# Designing an antibody Fv against a YggT family protein

The target is a YggT family protein from Bacillales. Its site spans helical residues from Ser27 to Arg54 and a loop that includes Pro57, Pro58, Leu59 and Gly60.

Target sequence: MGSTILQFGQYIFDVYYWLILIAIFGSWFPQFQSSKVGVWVYKLVEPYLNLFRRFIPPLGAIDFSPIIALFAFRFLRGFALEGLRQSLNMIGA

Starting binder: VH: QVQLQQSGAELVRPGTSVKMSCKAAGYFFLMYDMGWIKQRPGHGLEWIGDINPLYGATNYNEKFKVKATLTADTSSVTAYMQLSSLTSEDSAIYYCTRGYHGIIDYWGQGTLVTVSA VL: DIVMTQSPSSLAMSVGQKVTLSCKSSQSLLNPDFGTSVLAWYQQKPGQSPKMLVYFVNLRYSGVPDRFIGSGSGTDFTLTISSVQAEDLADYFCQQADDDTSTFGAGTKLELK

Backbone model:
Amino acid sequence: MGSTILQFGQYIFDVYYWLILIAIFGSWFPQFQSSKVGVWVYKLVEPYLNLFRRFIPPLGAIDFSPIIALFAFRFLRGFALEGLRQSLNMIGA
Amino acid sequence: QVQLQQSGAELVRPGTSVKMSCKAAGYFFLMYDMGWIKQRPGHGLEWIGDINPLYGATNYNEKFKVKATLTADTSSVTAYMQLSSLTSEDSAIYYCTRGYHGIIDYWGQGTLVTVSA
Amino acid sequence: DIVMTQSPSSLAMSVGQKVTLSCKSSQSLLNPDFGTSVLAWYQQKPGQSPKMLVYFVNLRYSGVPDRFIGSGSGTDFTLTISSVQAEDLADYFCQQADDDTSTFGAGTKLELK
Repeated sequence: MGSTILQFGQYIFDVYYWLILIAIFGSWFPQFQSSKVGVWVYKLVEPYLNLFRRFIPPLGAIDFSPIIALFAFRFLRGFALEGLRQSLNMIGA
Repeated sequence: QVQLQQSGAELVRPGTSVKMSCKAAGYFFLMYDMGWIKQRPGHGLEWIGDINPLYGATNYNEKFKVKATLTADTSSVTAYMQLSSLTSEDSAIYYCTRGYHGIIDYWGQGTLVTVSA
Repeated sequence: DIVMTQSPSSLAMSVGQKVTLSCKSSQSLLNPDFGTSVLAWYQQKPGQSPKMLVYFVNLRYSGVPDRFIGSGSGTDFTLTISSVQAEDLADYFCQQADDDTSTFGAGTKLELK
């Protein structure tokens, strides 16, 4: 039971990581940005990406904040999954 | 390269409405607010409002809240501003802008609106 | 409503001279989210759209020459052009955006003798 929950958590983080990648690369393609799929991808990742725009203003030709957000996500994933693993161990799962 | 291409000049009569467009290209349209600025000789630059094209949320200058209506169409990557009940005081150049928290790094070429009897 | 007051309204200078443009706000500008004032300077040449020179008081925008120097805090802000060039003939506007609204100064016209 506990390992299934942990695997599901890993899957969710990996799906979101791919959504961030799709948003970053999709930003170079106008047809993606104007599509229903594109709008939904941006709605899903926008809350996370905007956290980094406070510290790295997206001014000029290139917005570097998504790149920093992508690297930060790896650390957040690791920290969150370790916390989940420890919590499951505490309840005997 | 970031591009903001605005619609052409308008010559209109008082009491009518006009709707102008701003087509965006070369950047993350859904992740930046689109702003609108009025420029009239003798009155400098006036901020009209902003729209978030992803959610359609608007923030208006109180002075323009009744005068202007901001919309965005994600399928055409275009923002619109409609000015209603036109008077001679609405004769100006109107810019669309790309910005971050009000700071503007790209400006459209401007749309000249002339209100004439 | 924050009022932005620019001075002088116009200024004529020779090439190579130092120029200081003033922008004063009606209230202190400090945005806690950014730890500075959300204040920008724009240049507008005749027949062109404005262009950003400086943002967050003192950060030069990409491609802006080093001679453009922003400074200030609180209510008093300046744009300094350390050595004016012929291409600097333009109108200069300051802008505040600290309070979810935006207001511009009336502008300073820079002319060369």

All structures and binding effects here are computed, with no experimental test. Residues marked VH or VL are the binder's, numbered sequentially along each chain; all others are the target's. Each variant is compared with the baseline, the best design so far.

## Variant 1

Q: VH Met34 to Val replaces a residue with no steady target contact, and VL Asp33 to Tyr one that grazes Arg54. Is binding predicted to be tighter or looser?

A: Tighter, so this becomes the baseline. VL Tyr33 hydrogen-bonds to the Asn50 and Arg54 backbone and lies against Arg53 and Arg54. Aromatic rings suit arginine, a plausible explanation, though VH Val34, still out of contact, could contribute indirectly.

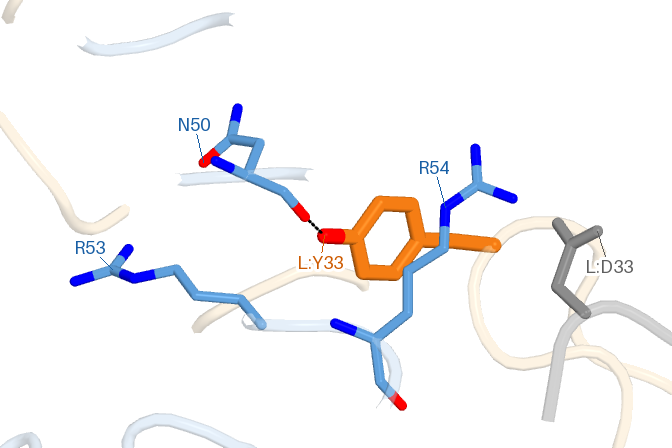
VL Asp33 to Tyr near Asn50, Arg53 and Arg54, with the overlaid old side chain gray, the new one orange and target residues blue. Throughout, dashed lines are the polar contacts of just the one model drawn; the text counts only contacts that most of the models share.

## Variant 2

Q: VH Tyr100 to Glu, VH Asp105 to Glu, VL Phe34 to Trp and VL Tyr61 to Phe alter contacts with Asn50, Arg53, Arg54 and Pro58 through Gly60. What does this do to modeled binding?

A: It greatly impairs it, leaving no reliable pose. Losing VH Tyr100's ring and the VL Tyr61 hydroxyl, the likely partner of Gly60's backbone, may both matter.

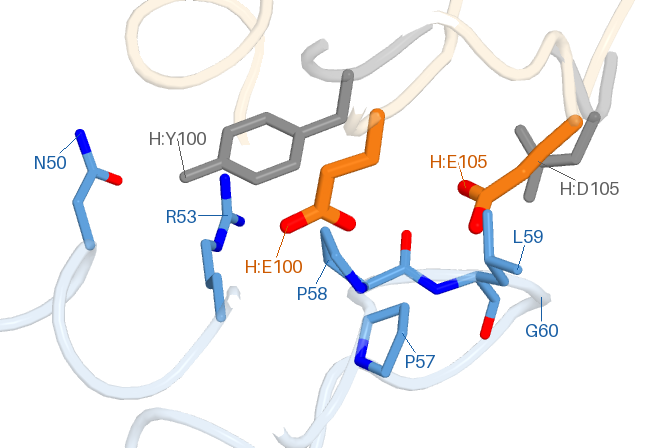
VH Tyr100 to Glu and VH Asp105 to Glu, overlaid near Arg53, Pro58 and Gly60.

## Variant 3

Q: VH Tyr27 to Thr, VH Leu54 to Asp, VH Arg98 to Gln and VL Tyr61 to His are combined. The first original brushes Gln33, the second rests on Tyr42, Lys43 and Glu46, and the others hydrogen-bond to Gly60. Does predicted affinity rise or fall?

A: It falls sharply, and the complex cannot be modeled confidently. One suspect is aspartate's negative charge beside Glu46.

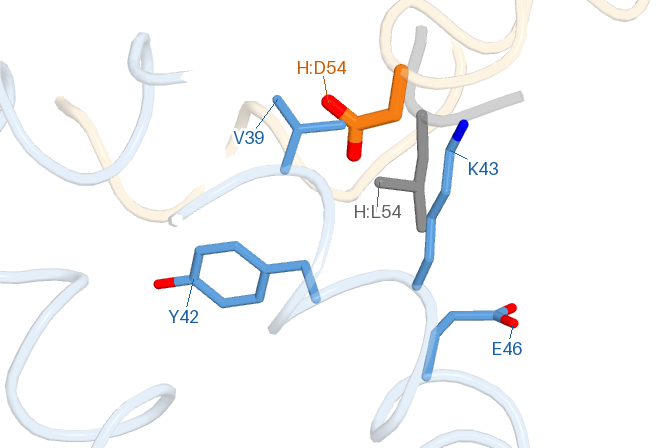
VH Leu54 to Asp, overlaid near Tyr42, Lys43 and Glu46.

## Variant 4

Q: With VH Tyr27 to Asp at the Gln33 edge and VH Leu54 to Gly against Tyr42, Lys43 and Glu46, is the expected binding tighter or looser?

A: Far looser, with no dependable placement. Glycine has no side chain to cover the helix, which probably outweighs the peripheral change.

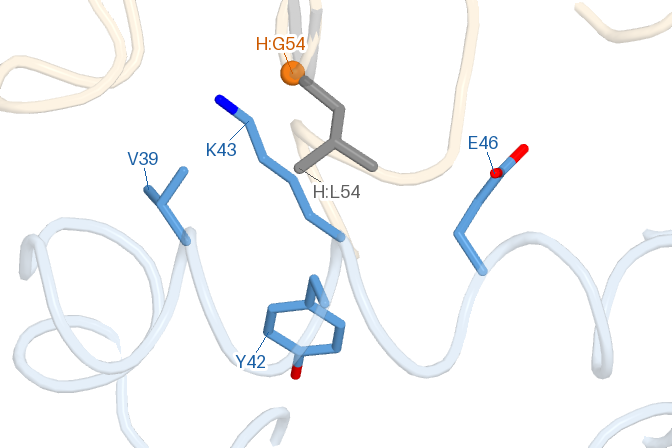
VH Leu54 to Gly, overlaid near Tyr42, Lys43 and Glu46.

## Variant 5

Q: VH Met31 touches Tyr42, Glu46, Leu49 and Arg53. How does VH Met31 to Ala affect predicted binding?

A: It enhances it, and the replacement is kept. Alanine only skims Tyr42 and Arg53, but VH Phe28 gains contact with Phe32 and Gln33. Less bulk may let this binder loop settle more favorably.

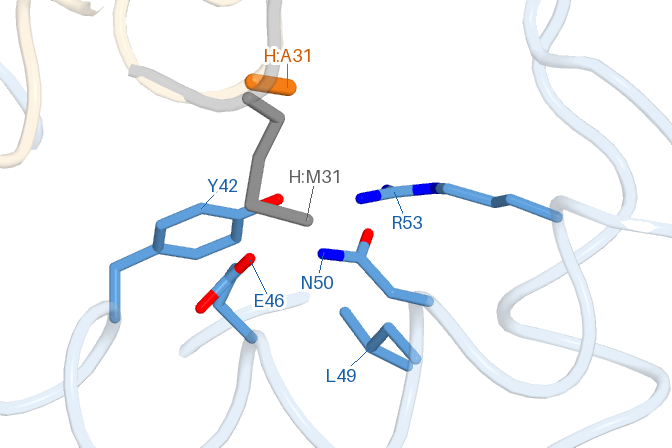
VH Met31 to Ala near Tyr42, Glu46, Leu49 and Arg53.

## Variant 6

Q: VH Tyr55 to Ser alters a partner of Lys43 and Glu46. VH Tyr100 to Pro, VH Asp105 to Leu and VH Tyr106 to Val alter contacts with Asn50, Arg53 and Pro58 through Gly60. Is computed affinity gained or lost?

A: Much is lost, and no credible pose emerges. Removing three rings and several hydrogen-bonding groups likely weakens both helix and loop contacts.

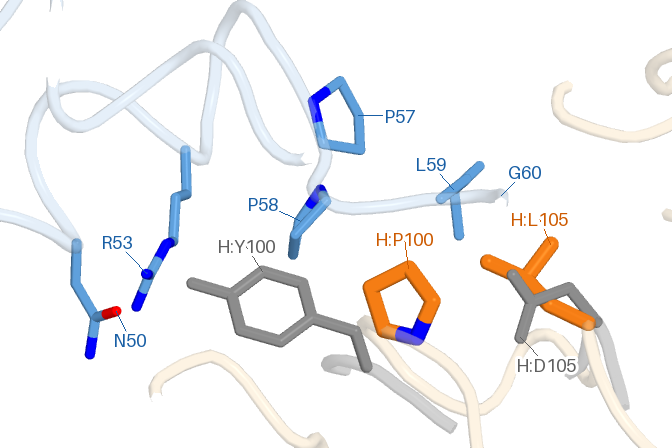
VH Tyr100 to Pro and VH Asp105 to Leu, overlaid near Arg53, Pro58 and Gly60.

## Variant 7

Q: VH Ile103 leans on Leu59. Should VH Ile103 to Leu bind more tightly or more loosely?

A: Neither; it is predicted to bind about as well, and the baseline stays. Leucine keeps the Leu59 contact, suggesting either hydrophobic shape fits.

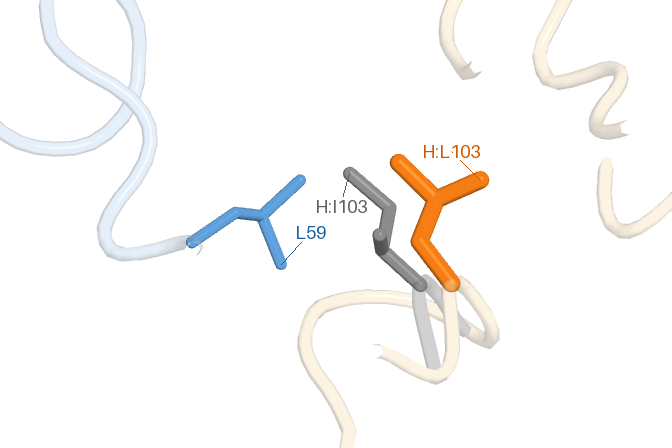
VH Ile103 to Leu beside Leu59.

## Variant 8

Q: VL Phe34 sits against Arg54 and Pro57. What does VL Phe34 to Tyr do in the model?

A: It leaves predicted binding essentially unchanged and is not adopted. The ring keeps both contacts, and the hydroxyl finds no steady target partner.

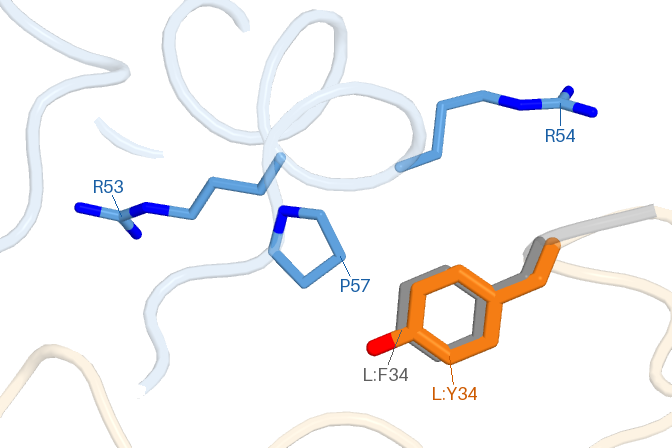
VL Phe34 to Tyr near Arg54 and Pro57.

## Variant 9

Q: VH Leu30 to Val and VH Tyr55 to His alter helix contacts from Gln33 to Glu46. VH Arg98 to His and VL Tyr55 to Trp alter contacts with Gly60 and Leu59, respectively. Does modeled affinity rise or fall?

A: It falls steeply, and the pose shifts. VH Val30 loses Gln33, VH His55 keeps Glu46 but loses Lys43, VH His98 releases Gly60, and VL Trp55 moves to Pro58. Several small misfits may add up.

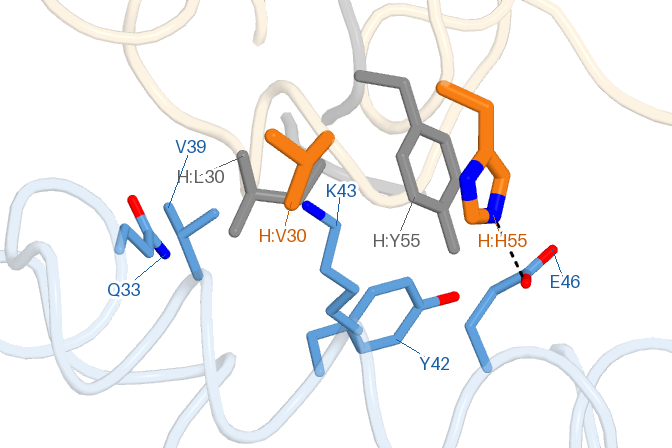
VH Leu30 to Val and VH Tyr55 to His near Gln33, Tyr42, Lys43 and Glu46.

## Variant 10

Q: VH Phe29 to Glu changes a residue whose backbone bonds to Gln33, and VL Tyr33 to Val one touching Asn50 and Arg54. Is predicted binding tighter or looser?

A: Much looser, without a trustworthy pose. Valine lacks tyrosine's reach and hydroxyl, while glutamate might unsettle its own loop.

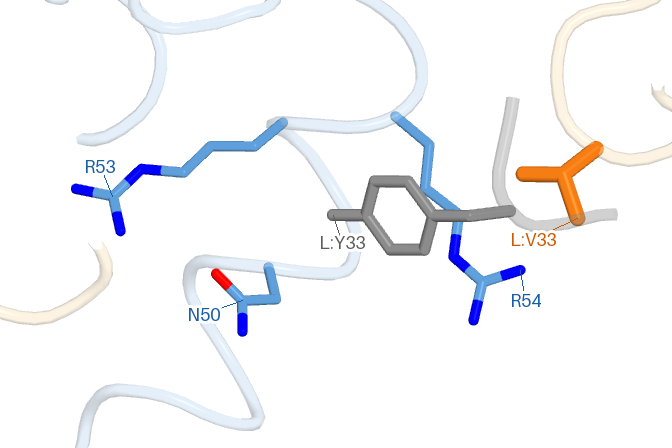
VL Tyr33 to Val, overlaid near Asn50, Arg53 and Arg54.

## Variant 11

Q: VH Leu30 to Asn, VH Leu54 to Val and VH Tyr55 to Asn alter contacts from Gln33 to Glu46, while VL Tyr33 to Arg alters those with Asn50 and Arg54. What is the expected effect on binding?

A: It is severely impaired, and placement becomes uncertain. Hydrophobic coverage probably shrinks, and the new arginine may repel Arg53 and Arg54.

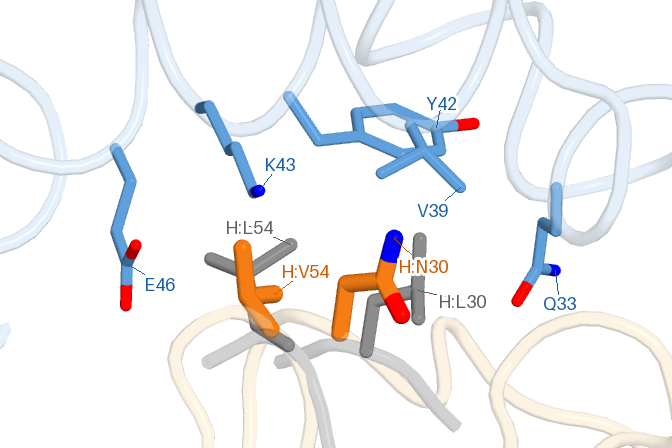
VH Leu54 to Val and VH Leu30 to Asn near Val39, Tyr42 and Lys43.

## Variant 12

Q: VH Ile103 to Leu, at the Leu59 contact, joins VL Asn31 to His, where there is no steady contact. Is predicted affinity gained or lost?

A: Neither, so the baseline stands. VH Leu103 reaches Pro57 as well as Leu59, without evident benefit, and VL His31 stays off the target.

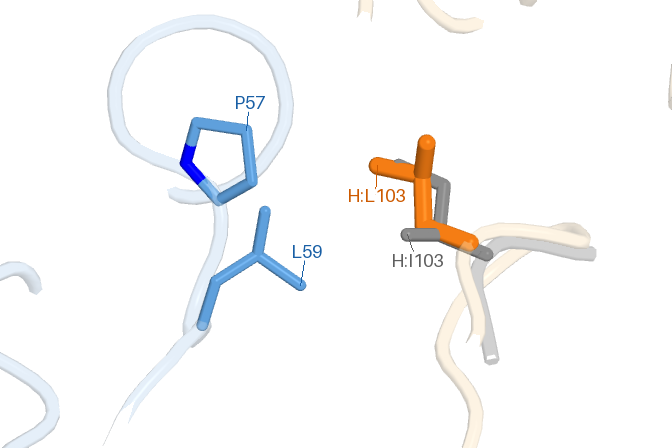
VH Ile103 to Leu near Pro57 and Leu59.

## Variant 13

Q: VH Leu30 to Thr and VH Leu54 to Met replace leucines that together cover Gln33, Val39, Tyr42, Lys43 and Glu46. Is modeled binding tighter or looser?

A: Far looser, with no convincing pose. Methionine is hydrophobic too, so leucine's shape may matter, or the smaller, polar threonine may be responsible.

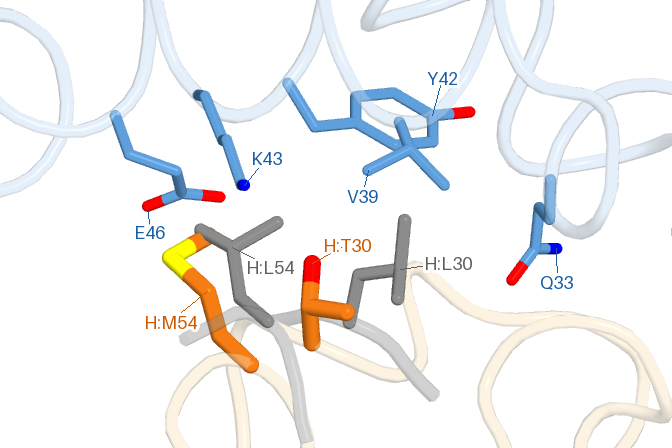
VH Leu54 to Met and VH Leu30 to Thr, overlaid near Val39, Tyr42 and Lys43.

## Variant 14

Q: VH Ala31 to Trp enlarges a residue skimming Tyr42 and Arg53, and VL Phe34 to Trp one touching Arg54 and Pro57. What happens to predicted binding?

A: It is impaired. VH Trp31 contacts Tyr42, Leu49, Arg53 and Pro66, and VL Trp34 keeps the old partners, but VH Phe28 loses Phe32. Added bulk may displace more useful contacts than it creates.

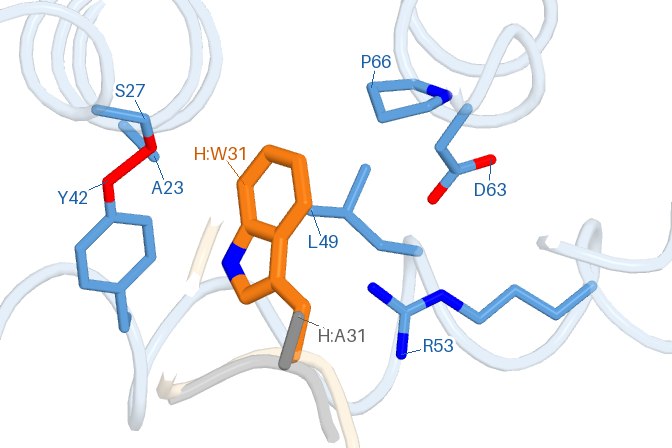
VH Ala31 to Trp near Tyr42, Leu49, Arg53 and Pro66.

## Variant 15

Q: VH Ala31 to Met, VH Val34 to Ile, VL Pro32 to Asn and VL Tyr33 to Gly are combined. The first original skims Tyr42 and Arg53, the second has no steady contact, the third grazes Arg54, and the fourth engages Asn50 and Arg54. Does computed affinity rise or fall?

A: It falls heavily. VH Met31 regains Glu46 and Leu49, while VH Phe28 loses Phe32 and Gln33. VL Gly33 hardly reaches Arg54. Both losses fit the earlier results at these positions.

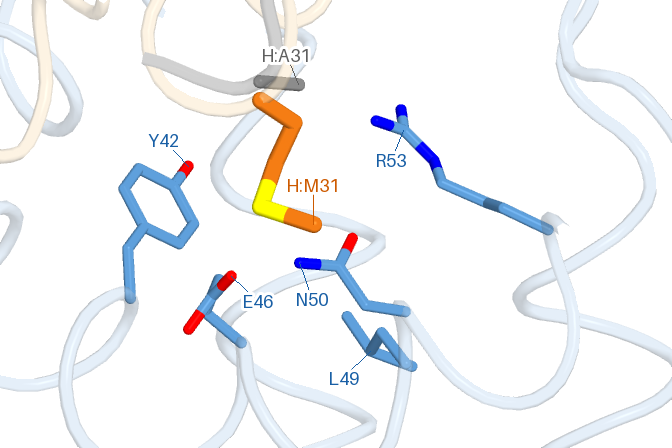
VH Ala31 to Met near Glu46, Leu49 and Arg53.

## Variant 16

Q: VH Ile103 to Leu and VL Phe34 to Tyr alter contacts with Leu59, Arg54 and Pro57. VL Leu29 to Val and VL Ser102 to Thr alter residues without steady contacts. Is predicted binding tighter or looser?

A: Tighter, and all four carry forward. VH Leu103 adds Pro57, VL Tyr34 keeps only Arg54, and VH Ala31 settles onto Tyr42 and bonds through its backbone to Arg53. The first two replacements are neutral alone, so the other two, still out of contact, or the combination may be responsible.

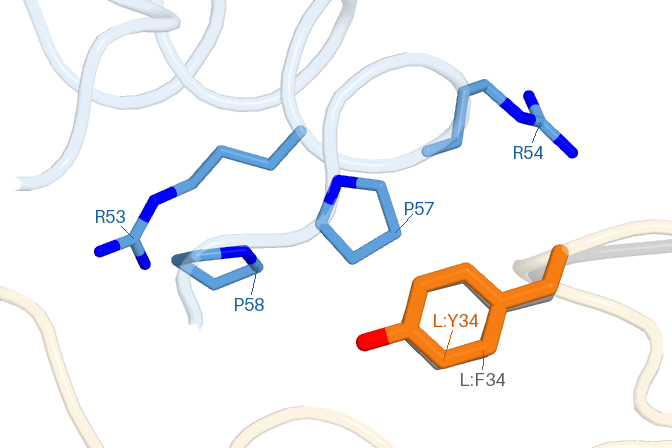
VL Phe34 to Tyr near Arg54 and Pro57.

## Variant 17

Q: VH Tyr55 to Lys changes a partner of Lys43 and Glu46, and VH Arg98 to Gln one of Gly60. What does this do to expected binding?

A: It greatly impairs it, and no reliable pose remains. Lysine could pair with Glu46 but lacks the ring and faces Lys43; glutamine may be too short to reach Gly60.

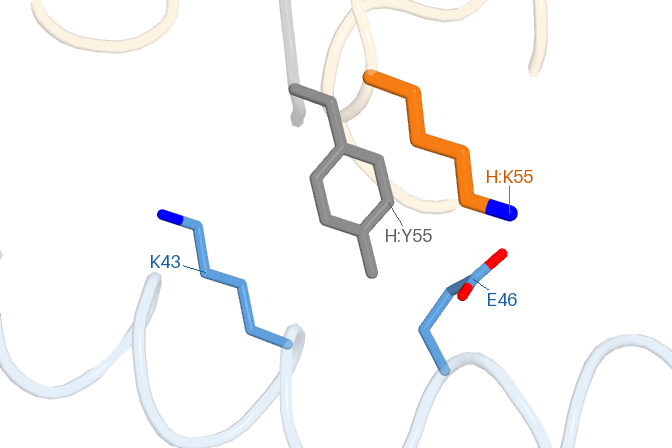
VH Tyr55 to Lys, overlaid near Lys43 and Glu46.

## What this target wants

Variant 16 is the best design, predicted to bind far better than the start, with a moderately confident interface.

Final binder: VH: QVQLQQSGAELVRPGTSVKMSCKAAGYFFLAYDVGWIKQRPGHGLEWIGDINPLYGATNYNEKFKVKATLTADTSSVTAYMQLSSLTSEDSAIYYCTRGYHGLIDYWGQGTLVTVSA VL: DIVMTQSPSSLAMSVGQKVTLSCKSSQSVLNPYYGTSVLAWYQQKPGQSPKMLVYFVNLRYSGVPDRFIGSGSGTDFTLTISSVQAEDLADYFCQQADDDTTTFGAGTKLELK

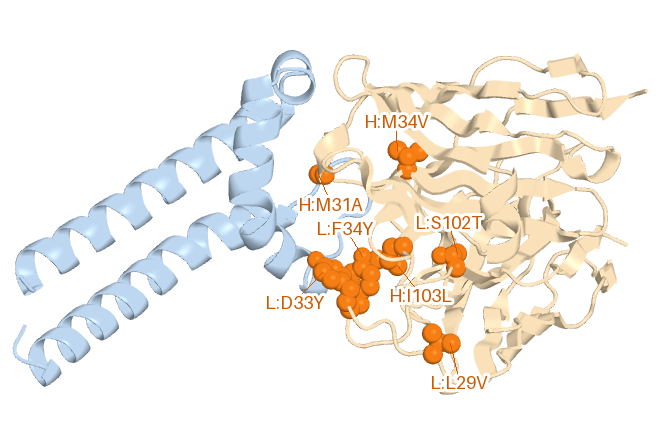
The final complex, with the target pale blue, the binder pale orange and changed side chains as orange spheres.

Along the helical surface, the predictions favor leucines at VH 30 and 54 around Tyr42, tyrosine at VH 55 against Lys43 and Glu46, and a small residue at VH 31, which seems to help VH Phe28 reach Phe32. Near Asn50, Arg53 and Arg54, they favor tyrosines at VL 33 and VH 100, with phenylalanine or tyrosine at VL 34.

At the target's loop, they favor leucine or isoleucine at VH 103 against Leu59, and keeping VH Arg98, VH Asp105 and VL Tyr61 to hydrogen-bond with Gly60's backbone.

They disfavor bulk at VH 31, shrinking the contacting leucines and tyrosines, and placing like charges together. Most of these warnings come from combined replacements, so each position's share remains uncertain.